Designing a nanobody against a Streptomyces YceI family protein

How can a small binder grip a surface that mixes grease with charge? The site on this YceI family protein from Streptomyces consists mostly of β-strands, where leucine, isoleucine and valine lie among many arginines and a few acidic residues. A binder must cover the nonpolar patches while compensating any charged group it takes out of water.

Target sequence: MTTKALPAAALPPPPPPAGPDWLPRPGAYTAAPDRCIVELTGRIGPLVTLRRRLVAADASLTVTPEPEHCALSLELTGRPLHGARFTFVSTAIASEDHGSRLTAAGDLALRDGPPTPAVLALRVVERTDDELLVLGVLRLPYRPLHRATGLTLPRTRPADRVRLLVAAEFTCPA

Starting nanobody: QVQLVESGGGLVQVGGSLRLSCVVSGSRFDPYYIGWYRQAPGKRREMVADIFDDLYEDYAGSVKGRFTISRDNAKKTSYLQMNNVKPEDTGVYYCRLWFWSSYWGQGTQVTVSS

Co-folded model of the target and the binder:
């Protein structure tokens, strides 16, 4: 059953749905090193919690009018990684809750090794027209992490409990 | 300036319950990354629980299943619900706000008596 569109004069069209309420204006955003906190966290056995601060050598977010065309990249290093480089580059971004939650699928590369699929779960918690504060969690695969850093986890605990916590304030020059 | 004030400490019998509160003032941000630590006399300060927005929470093995961390962003407050307390839970409990800088409260004493 096909119906013709209603005449324009009979009913004004509804406004288009608002875009993601939580995304700022389109542009190239970066986070300064002192505005990008990154921690490697996880449990080492029943008694010990791993917590190590990393350095964000680069943190970039390209915002576009269409959320699925946004792009996120992170480059991490630091003494806990013994100079190894972690990179995450998004390949797809999905948004929920009017843009306040983002899921960035992407490729994780450790010490220039082959990329491994990974998912960065993001929460946009503050925004202005040209600024965006995000919190994020990325699960790290144990074997590539151990290979790249020498980090050893006790054999009796879940390796999938090693996570990267991110808090980043992205800004865009006017 | 950012201030953290703990409250709700006191004397509690073994097996009892106590709820600690940490009120954050002077910050323009909600307390997205907040934790509870404790220090017994002569020992180092140790993590008890922390919470990172609604993305995860974690507990020291010694308190898992007995303590619950939570937060109320509208009140800029974190709570630590302590159930089935044990003598080893005695100590000064501190909250920590961790964001661009680290901020600590003054602590609240918890004493577990038999």
């Amino acid at each position: 059953m096909t119906t013709k569109a209603l005449p324009a004069a009979a009913l004004p069209p509804p406004p288009p749905p608002a875009g993601p309420d939580w995304l700022p204006r389109p542009g190239a955003y970066t986070a300064a090193p002192d505005r990008c906190i990154v921690e490697l966290t996880g449990r080492i056995g029943p008694l010990v919690t791993l917590r190590r601060r990393l350095v964000a050598a680069d943190a970039s977010l390209t915002v576009t009018p269409e959320p699925e065309h946004c792009a996120l990249s992170l480059e991490l290093t630091g003494r806990p990684l013994h100079g190894a480089r972690f990179t995450f580059v998004s390949t797809a971004i999905a948004s929920e809750d009017h843009g306040s939650r983002l899921t960035a699928a992407g490729d994780l590369a450790l010490r220039d090794g082959p990329p491994t699929p990974a998912v960065l779960a993001l929460r946009v918690v503050e925004r202005t027209d040209d600024e965006l504060l995000v919190l994020g969690v990325l699960r790290l695969p144990y074997r590539p992490l151990h290979r790249a850093t020498g980090l050893t986890l006790p054999r009796t605990r879940p390796a999938d409990r090693v996570r990267l916590l991110v808090a980043a304030e992205f800004t865009c020059p006017a | 300036q950012v201030q953290l004030v703990e409250s709700g400490g006191g004397l509690v019998q073994v097996g009892g319950s106590l709820r600690l509160s940490c009120v954050v003032s002077g910050s323009r941000f909600d307390p997205y990354y907040i934790g509870w630590y404790r220090q017994a006399p002569g020992k180092r300060r140790e993590m008890v629980a922390d919470i990172f927005d609604d993305l995860y929470e974690d507990y020291a093995g010694s308190v898992k299943g007995r303590f619950t961390i939570s937060r109320d962003n509208a009140k800029k407050t974190s709570y630590l619900q302590m159930n089935n307390v044990k003598p080893e839970d005695t100590g000064v409990y501190y909250c920590r706000l961790w964001f661009w800088s680290s901020y600590w409260g003054q602590g609240t004493q918890v004493t577990v008596s038999s």

Numbering runs sequentially along each chain, not by an antibody scheme. All structures and binding effects here were computed, and none was tested by experiment. Every mutation was made in the nanobody, and each mutant was built on and compared with the current lead, the best design up to that point.

1. Y32F removed the hydroxyl from a CDR1 tyrosine that lay against target V125 and L135 and hydrogen-bonded to E126. Predicted binding was essentially unchanged, and the starting design stayed. Phenylalanine kept both nonpolar contacts without the hydrogen bond, suggesting that the ring mattered more than its hydroxyl.

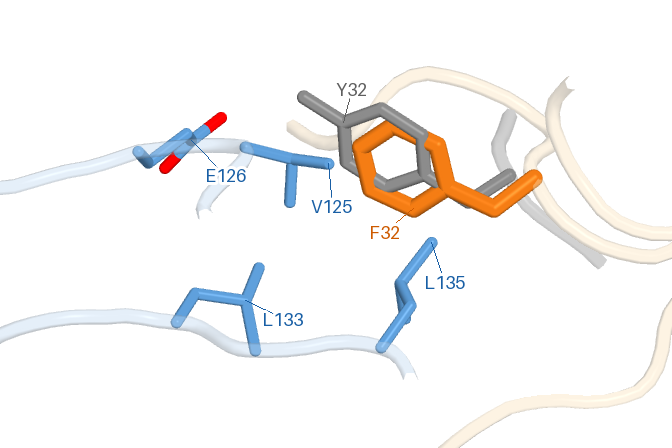
Y32F near target V125, E126, L133 and L135, with the old side chain gray, the new one orange and target residues blue. These views use one predicted model apiece and draw its polar contacts as dashes; a bond that most other predictions lack is treated as absent in the text.

2. F29W/W100Y altered two aromatics. F29, in CDR1, touched target E126 and L133, while W100, in CDR3, spread across target R35, I37, L133, A167, A168 and E169. The mutant came out far behind in the prediction, with no reliable bound arrangement. Either the added bulk at 29 or the smaller ring at 100 could have been responsible.

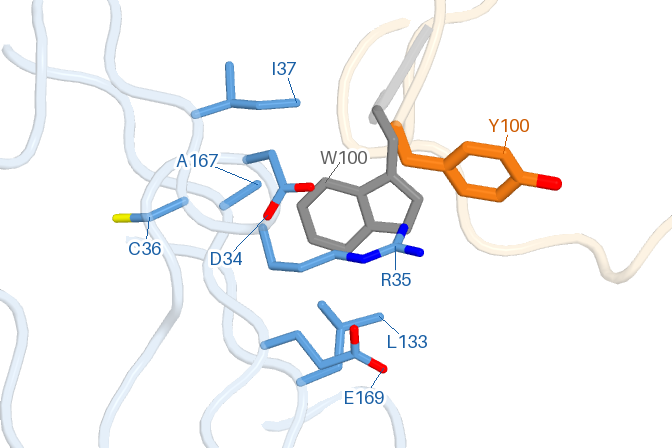
W100Y overlaid on the earlier pose, near target R35, I37, L133, A167 and E169.

3. Y59D put an acid at a CDR2 position whose backbone hydrogen-bonded to target R43. The modelled interface deteriorated. D59 formed salt bridges with target R43 and R163, but binder Y33 lost its hydrogen bond to target E39, and binder D53 left target L135. The new ion pairs apparently did not repay the losses elsewhere.

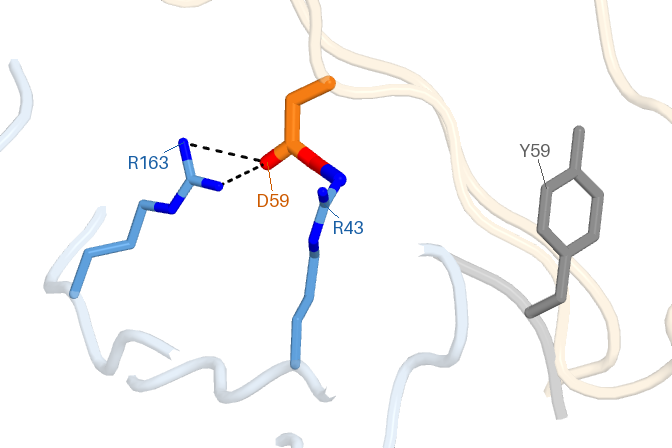
Y59D near target R43 and R163, with the old binder overlaid on the new pose.

4. Y32W/W98F enlarged the CDR1 ring at target V125, E126 and L135 and shrank a CDR3 ring resting on target I37, E39 and R53. The pair was computed to be highly unfavorable. No dependable complex emerged, so crowding at 32 could not be distinguished from lost coverage at 98.

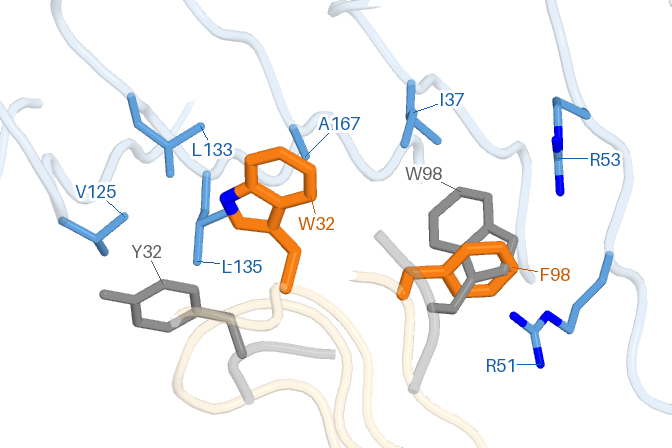
Y32W/W98F overlaid on the earlier pose, near target I37, R51, R53, V125 and L135.

5. F99L replaced a CDR3 phenylalanine that leaned on target L133. Predicted binding was stronger, and this mutant became the current lead. Leucine only grazed target I37 and A167, but binder Y32 now reached L133 and binder D54 settled against target R123. The smaller side chain may have let its neighbors fit more closely.

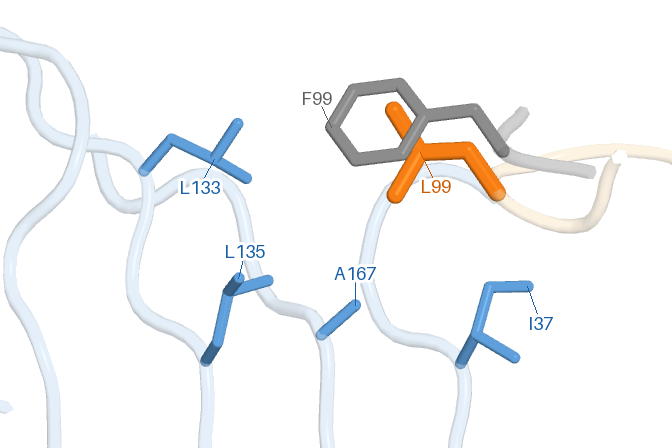
F99L near target I37, L133, L135 and A167.

6. F52L/D58H changed two CDR2 residues: F52 covered target L135, V137 and L165, and D58 formed a salt bridge with target R43. Together they were predicted to weaken binding greatly, and the nanobody could not be placed with confidence. Reduced nonpolar coverage and the missing negative charge were both plausible causes.

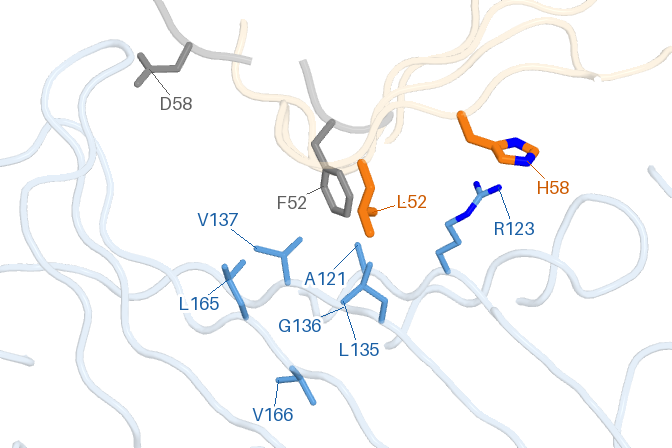
F52L/D58H, with target L135, V137 and L165 among the residues drawn.

7. D54S/Y56E moved a negative charge along CDR2. D54 had paired with target R101 and R123, and Y56 had rested against target R163. The modelled interface deteriorated sharply. E56 gained a salt bridge to R163, but S54 made no lasting contact, and the nanobody shifted, losing several CDR1 interactions. Giving up two ion pairs may have outweighed gaining one, although neither mutation was tried alone.

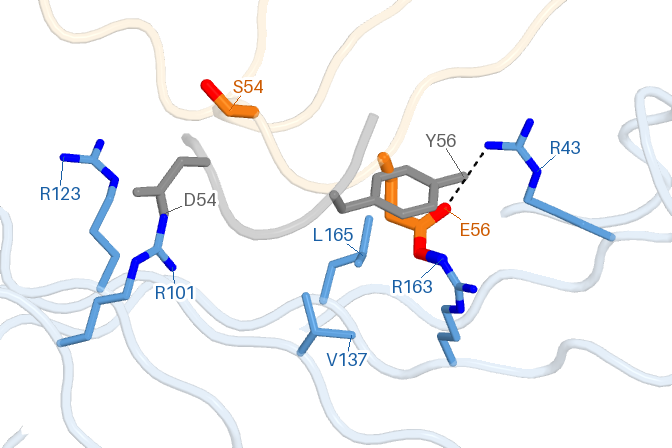
D54S/Y56E near target R101, R123, V137 and R163.

8. F29N/Y33E replaced two CDR1 rings. F29 contacted target E126 and L133, while Y33 hydrogen-bonded to target E39 and R51 and lay against E39 and L165. The prediction came out about level, so the current lead was kept. N29 hydrogen-bonded to E126, and E33 had no persistent partner. Either both rings were dispensable here, or a gain at one position masked a loss at the other.

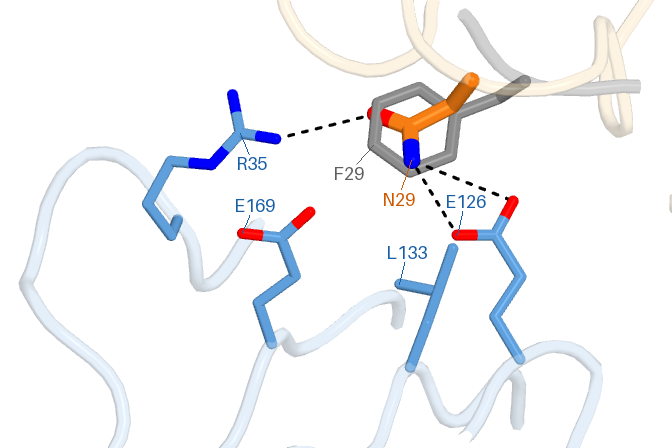
F29N near target R35, E126, L133 and E169.

9. R28K/D58E preserved both charges while changing the side chains that carried them. In the current lead, R28 of CDR1 formed salt bridges with target E131 and E169, and D58 with target R43. This mutant came out ahead in the prediction and was carried forward. K28 made no steady contact, E58 lay against R43 without a salt bridge, and binder Y56 picked up target T41. These contacts did not explain the gain, and neither mutation could be credited separately.

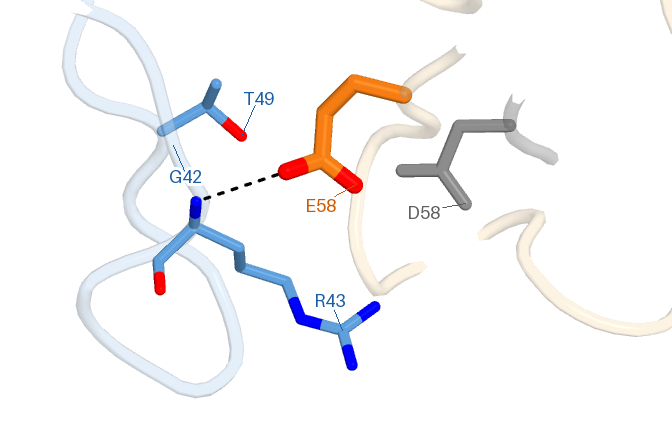
D58E near target G42, R43 and T49.

10. W100D exchanged the CDR3 tryptophan spanning target R35, I37, L133 and A167 through E169 for a small acid. Predicted binding was much weaker, with no credible bound pose. Aspartate could hardly cover the same area and would have brought negative charge near E169. This single mutation suggested that the broad indole ring was an anchor.

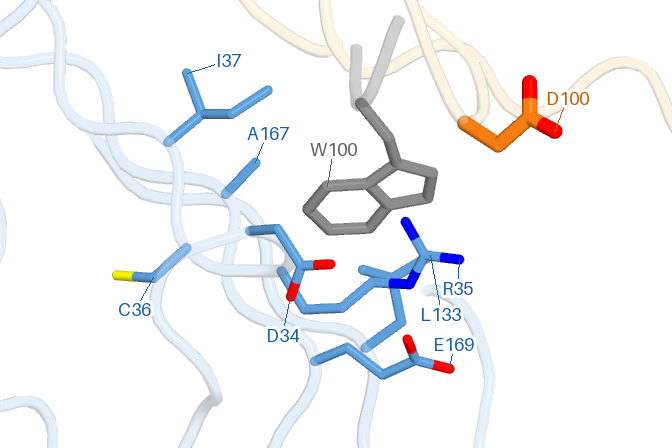
W100D overlaid on the earlier pose, near target R35, I37, L133, A167 and E169.

11. F29H placed a polar ring where phenylalanine now only brushed target E126. The change was computed to be strongly unfavorable. H29 hydrogen-bonded to E126, but binder Y32 lost its bond to that residue, and binder Y33 came away from target E39. Binder R96 paired with E39 while also approaching the like-charged target R53. The cost may have come from this wider rearrangement, since asparagine had bonded to E126 in mutant 8 with no net penalty.

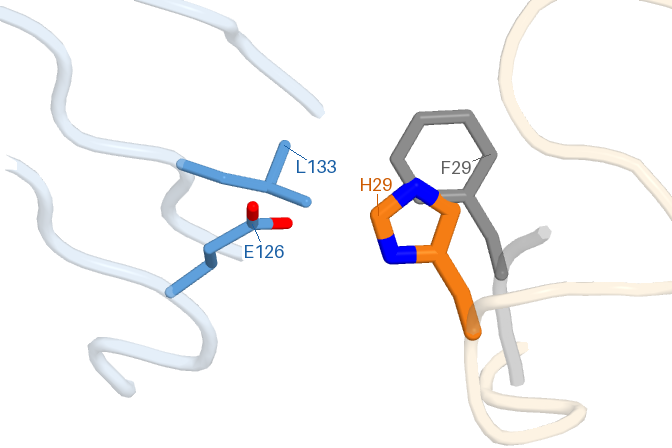
F29H near target E126 and L133.

12. S102D added a charge at a CDR3 position with no regular target contact. The prediction scarcely moved, and the mutation was not retained. D102 found no partner either, so extra negative charge seemed to offer little without an arginine in reach.

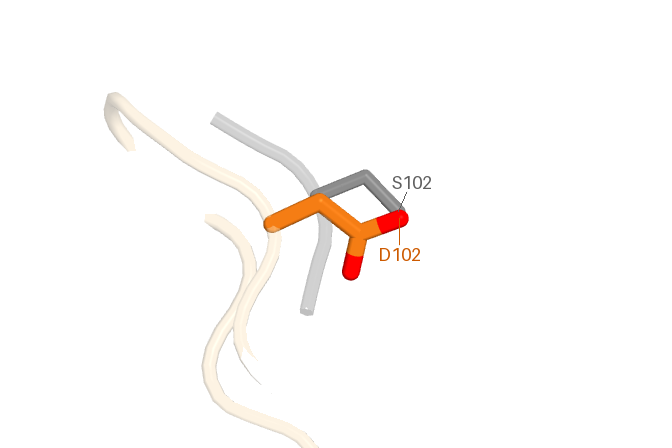
S102D, with no target residue close enough to be drawn.

13. L55Y enlarged a CDR2 leucine seated on target L135, G136 and V137. The mutant fell far behind in the prediction. Tyrosine kept those contacts, reached target A121 and R123, and made hydrogen bonds involving backbone atoms with R123 and R163. However, the nanobody shifted, breaking the bonds from binder Y32 to target E126 and binder Y37 to target R51. The larger ring probably fitted only at the expense of the rest of the interface.

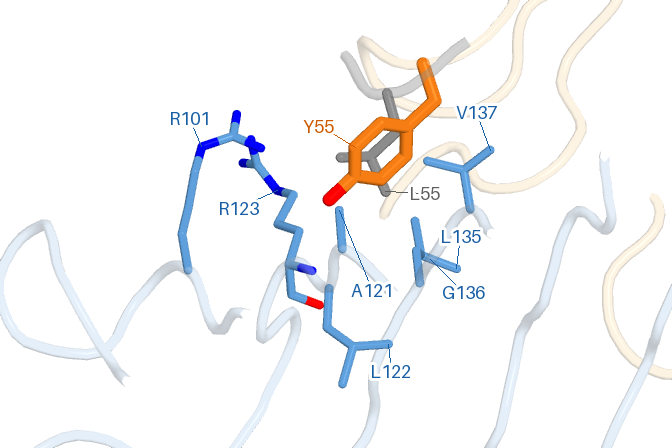
L55Y near target A121, R123, L135, G136 and V137.

14. F29H/W98D combined histidine at the light contact with target E126 and an acid in place of W98, which now lay across target E39, R51 and R53. Predicted binding was far weaker, and no trustworthy complex was obtained. Aspartate might have suited the arginines, but it removed a large ring and faced E39. Because F29H alone had already been costly, W98D could not take the blame by itself.

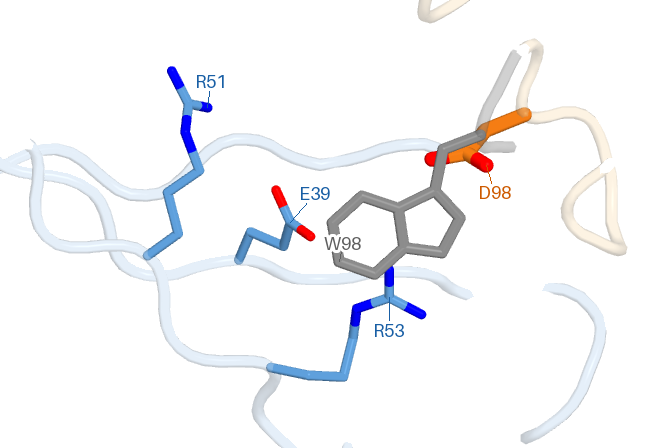
W98D near target E39, R51 and R53.

15. F29H/W98G again put histidine beside target E126, this time deleting the side chain that covered target E39, R51 and R53. This too was predicted to weaken binding severely, leaving the pose unresolved. Glycine would have removed packing and loosened CDR3, though F29H once more confounded the comparison.

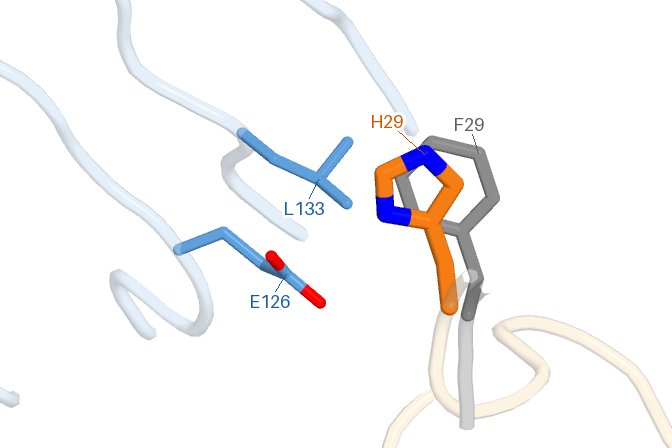
F29H overlaid on the earlier pose, near target E126 and L133.

16. E58D/W100Y shortened the acid lying against target R43 and reduced the ring on the target patch around I37, L133 and A167. The pair was computed to be very unfavorable, with no well-defined docking. Aspartate at 58 had been compatible with earlier leads, whereas every mutant lacking W100 had lost its pose. Suspicion therefore fell mainly on W100Y.

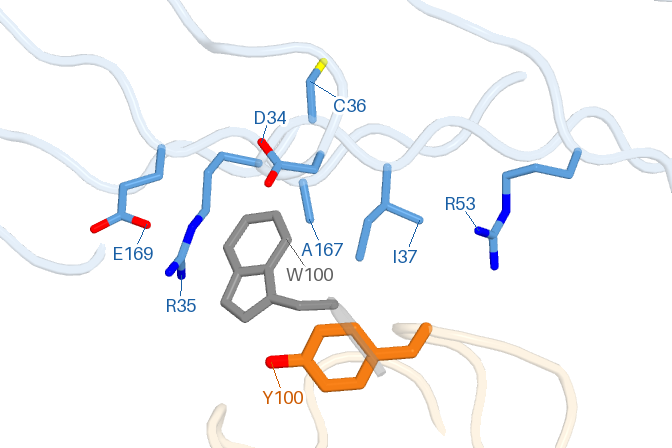
W100Y near target R35, I37, R53, A167 and E169.

17. F29H/Y56D joined histidine at the slight contact with target E126 to an acid replacing Y56, which rested on target T41, R163 and L165. The modelled interface improved, and the mutant became the current lead. H29 hydrogen-bonded to E126, while D56 touched target V137 and formed salt bridges with R139 and R163. The nanobody shifted, giving up binder Y33's contacts with target E39 but pairing binder D50 with R163 and extending binder L55 to target A121 and R123. Since F29H alone had been unfavorable, D56 probably drove the gain, though it was never tried separately. Unlike mutant 7, this one added an acid at 56 while keeping D54.

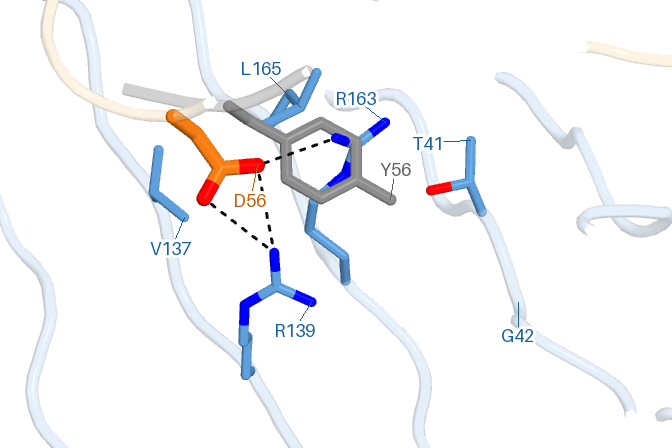
Y56D near target V137, R139, R163 and L165.

18. D53Q/L99F neutralized a CDR2 aspartate that touched target L135 and formed a salt bridge with R123. It also restored phenylalanine where leucine lightly contacted target I37, R53, L133 and A167. Predicted binding was much weaker, and no convincing pose remained. The lost ion pair and the reversal of an earlier gain could both have contributed.

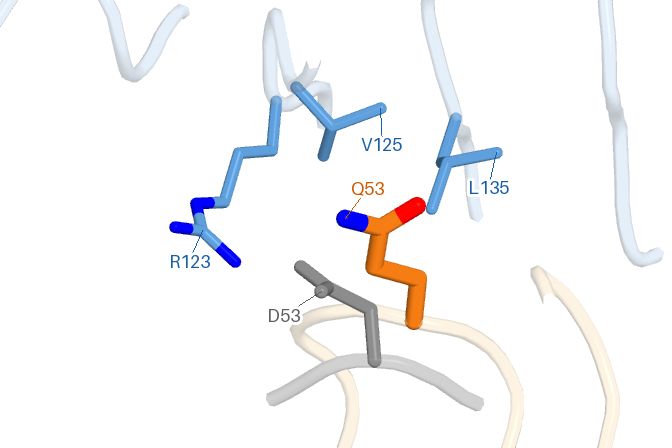
D53Q overlaid on the earlier pose, near target R123, V125 and L135.

The best design overall was mutant 17, which carried R28K/F29H/Y56D/D58E/F99L. It came out far ahead of the starting nanobody in the prediction, with a confidently modelled interface.

Final nanobody: QVQLVESGGGLVQVGGSLRLSCVVSGSKHDPYYIGWYRQAPGKRREMVADIFDDLDEEYAGSVKGRFTISRDNAKKTSYLQMNNVKPEDTGVYYCRLWLWSSYWGQGTQVTVSS

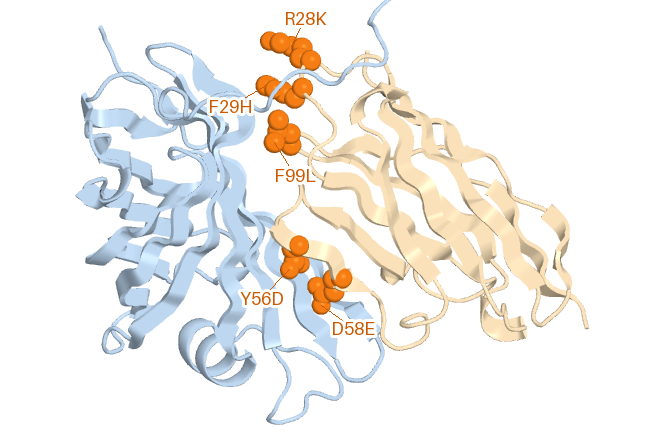
The final complex, with the target pale blue, the binder pale orange and side chains that differ from the start shown as orange spheres.

The predictions favored a binder that covered this target's nonpolar strands with well-fitted side chains and met the surrounding arginines with acids. The clearest requirement was tryptophan at binder position 100, over target I37, L133 and A167. Binder W98 lay nearby on target I37, E39, L165 and A167, while binder F52 and L55 covered target L135 and V137. The case for W98 and F52 was less direct, since neither was changed alone. Position 32 accepted tyrosine or phenylalanine, and leucine was preferred to the larger rings tried at 55 and 99.

In the final model, CDR2 supplied the acids: D53 for target R123, D54 for R101 and R123, D50 for R163, D56 for R139 and R163, and E58 for R43, R139 and R163. Placement mattered, since an added acid was unfavorable at binder position 59 and made no difference at 102. Histidine at 29 belonged to a favorable mutant only alongside D56. The predictions argued against replacing W100, stripping the CDR2 acids, or gaining local contacts at the cost of the fit elsewhere.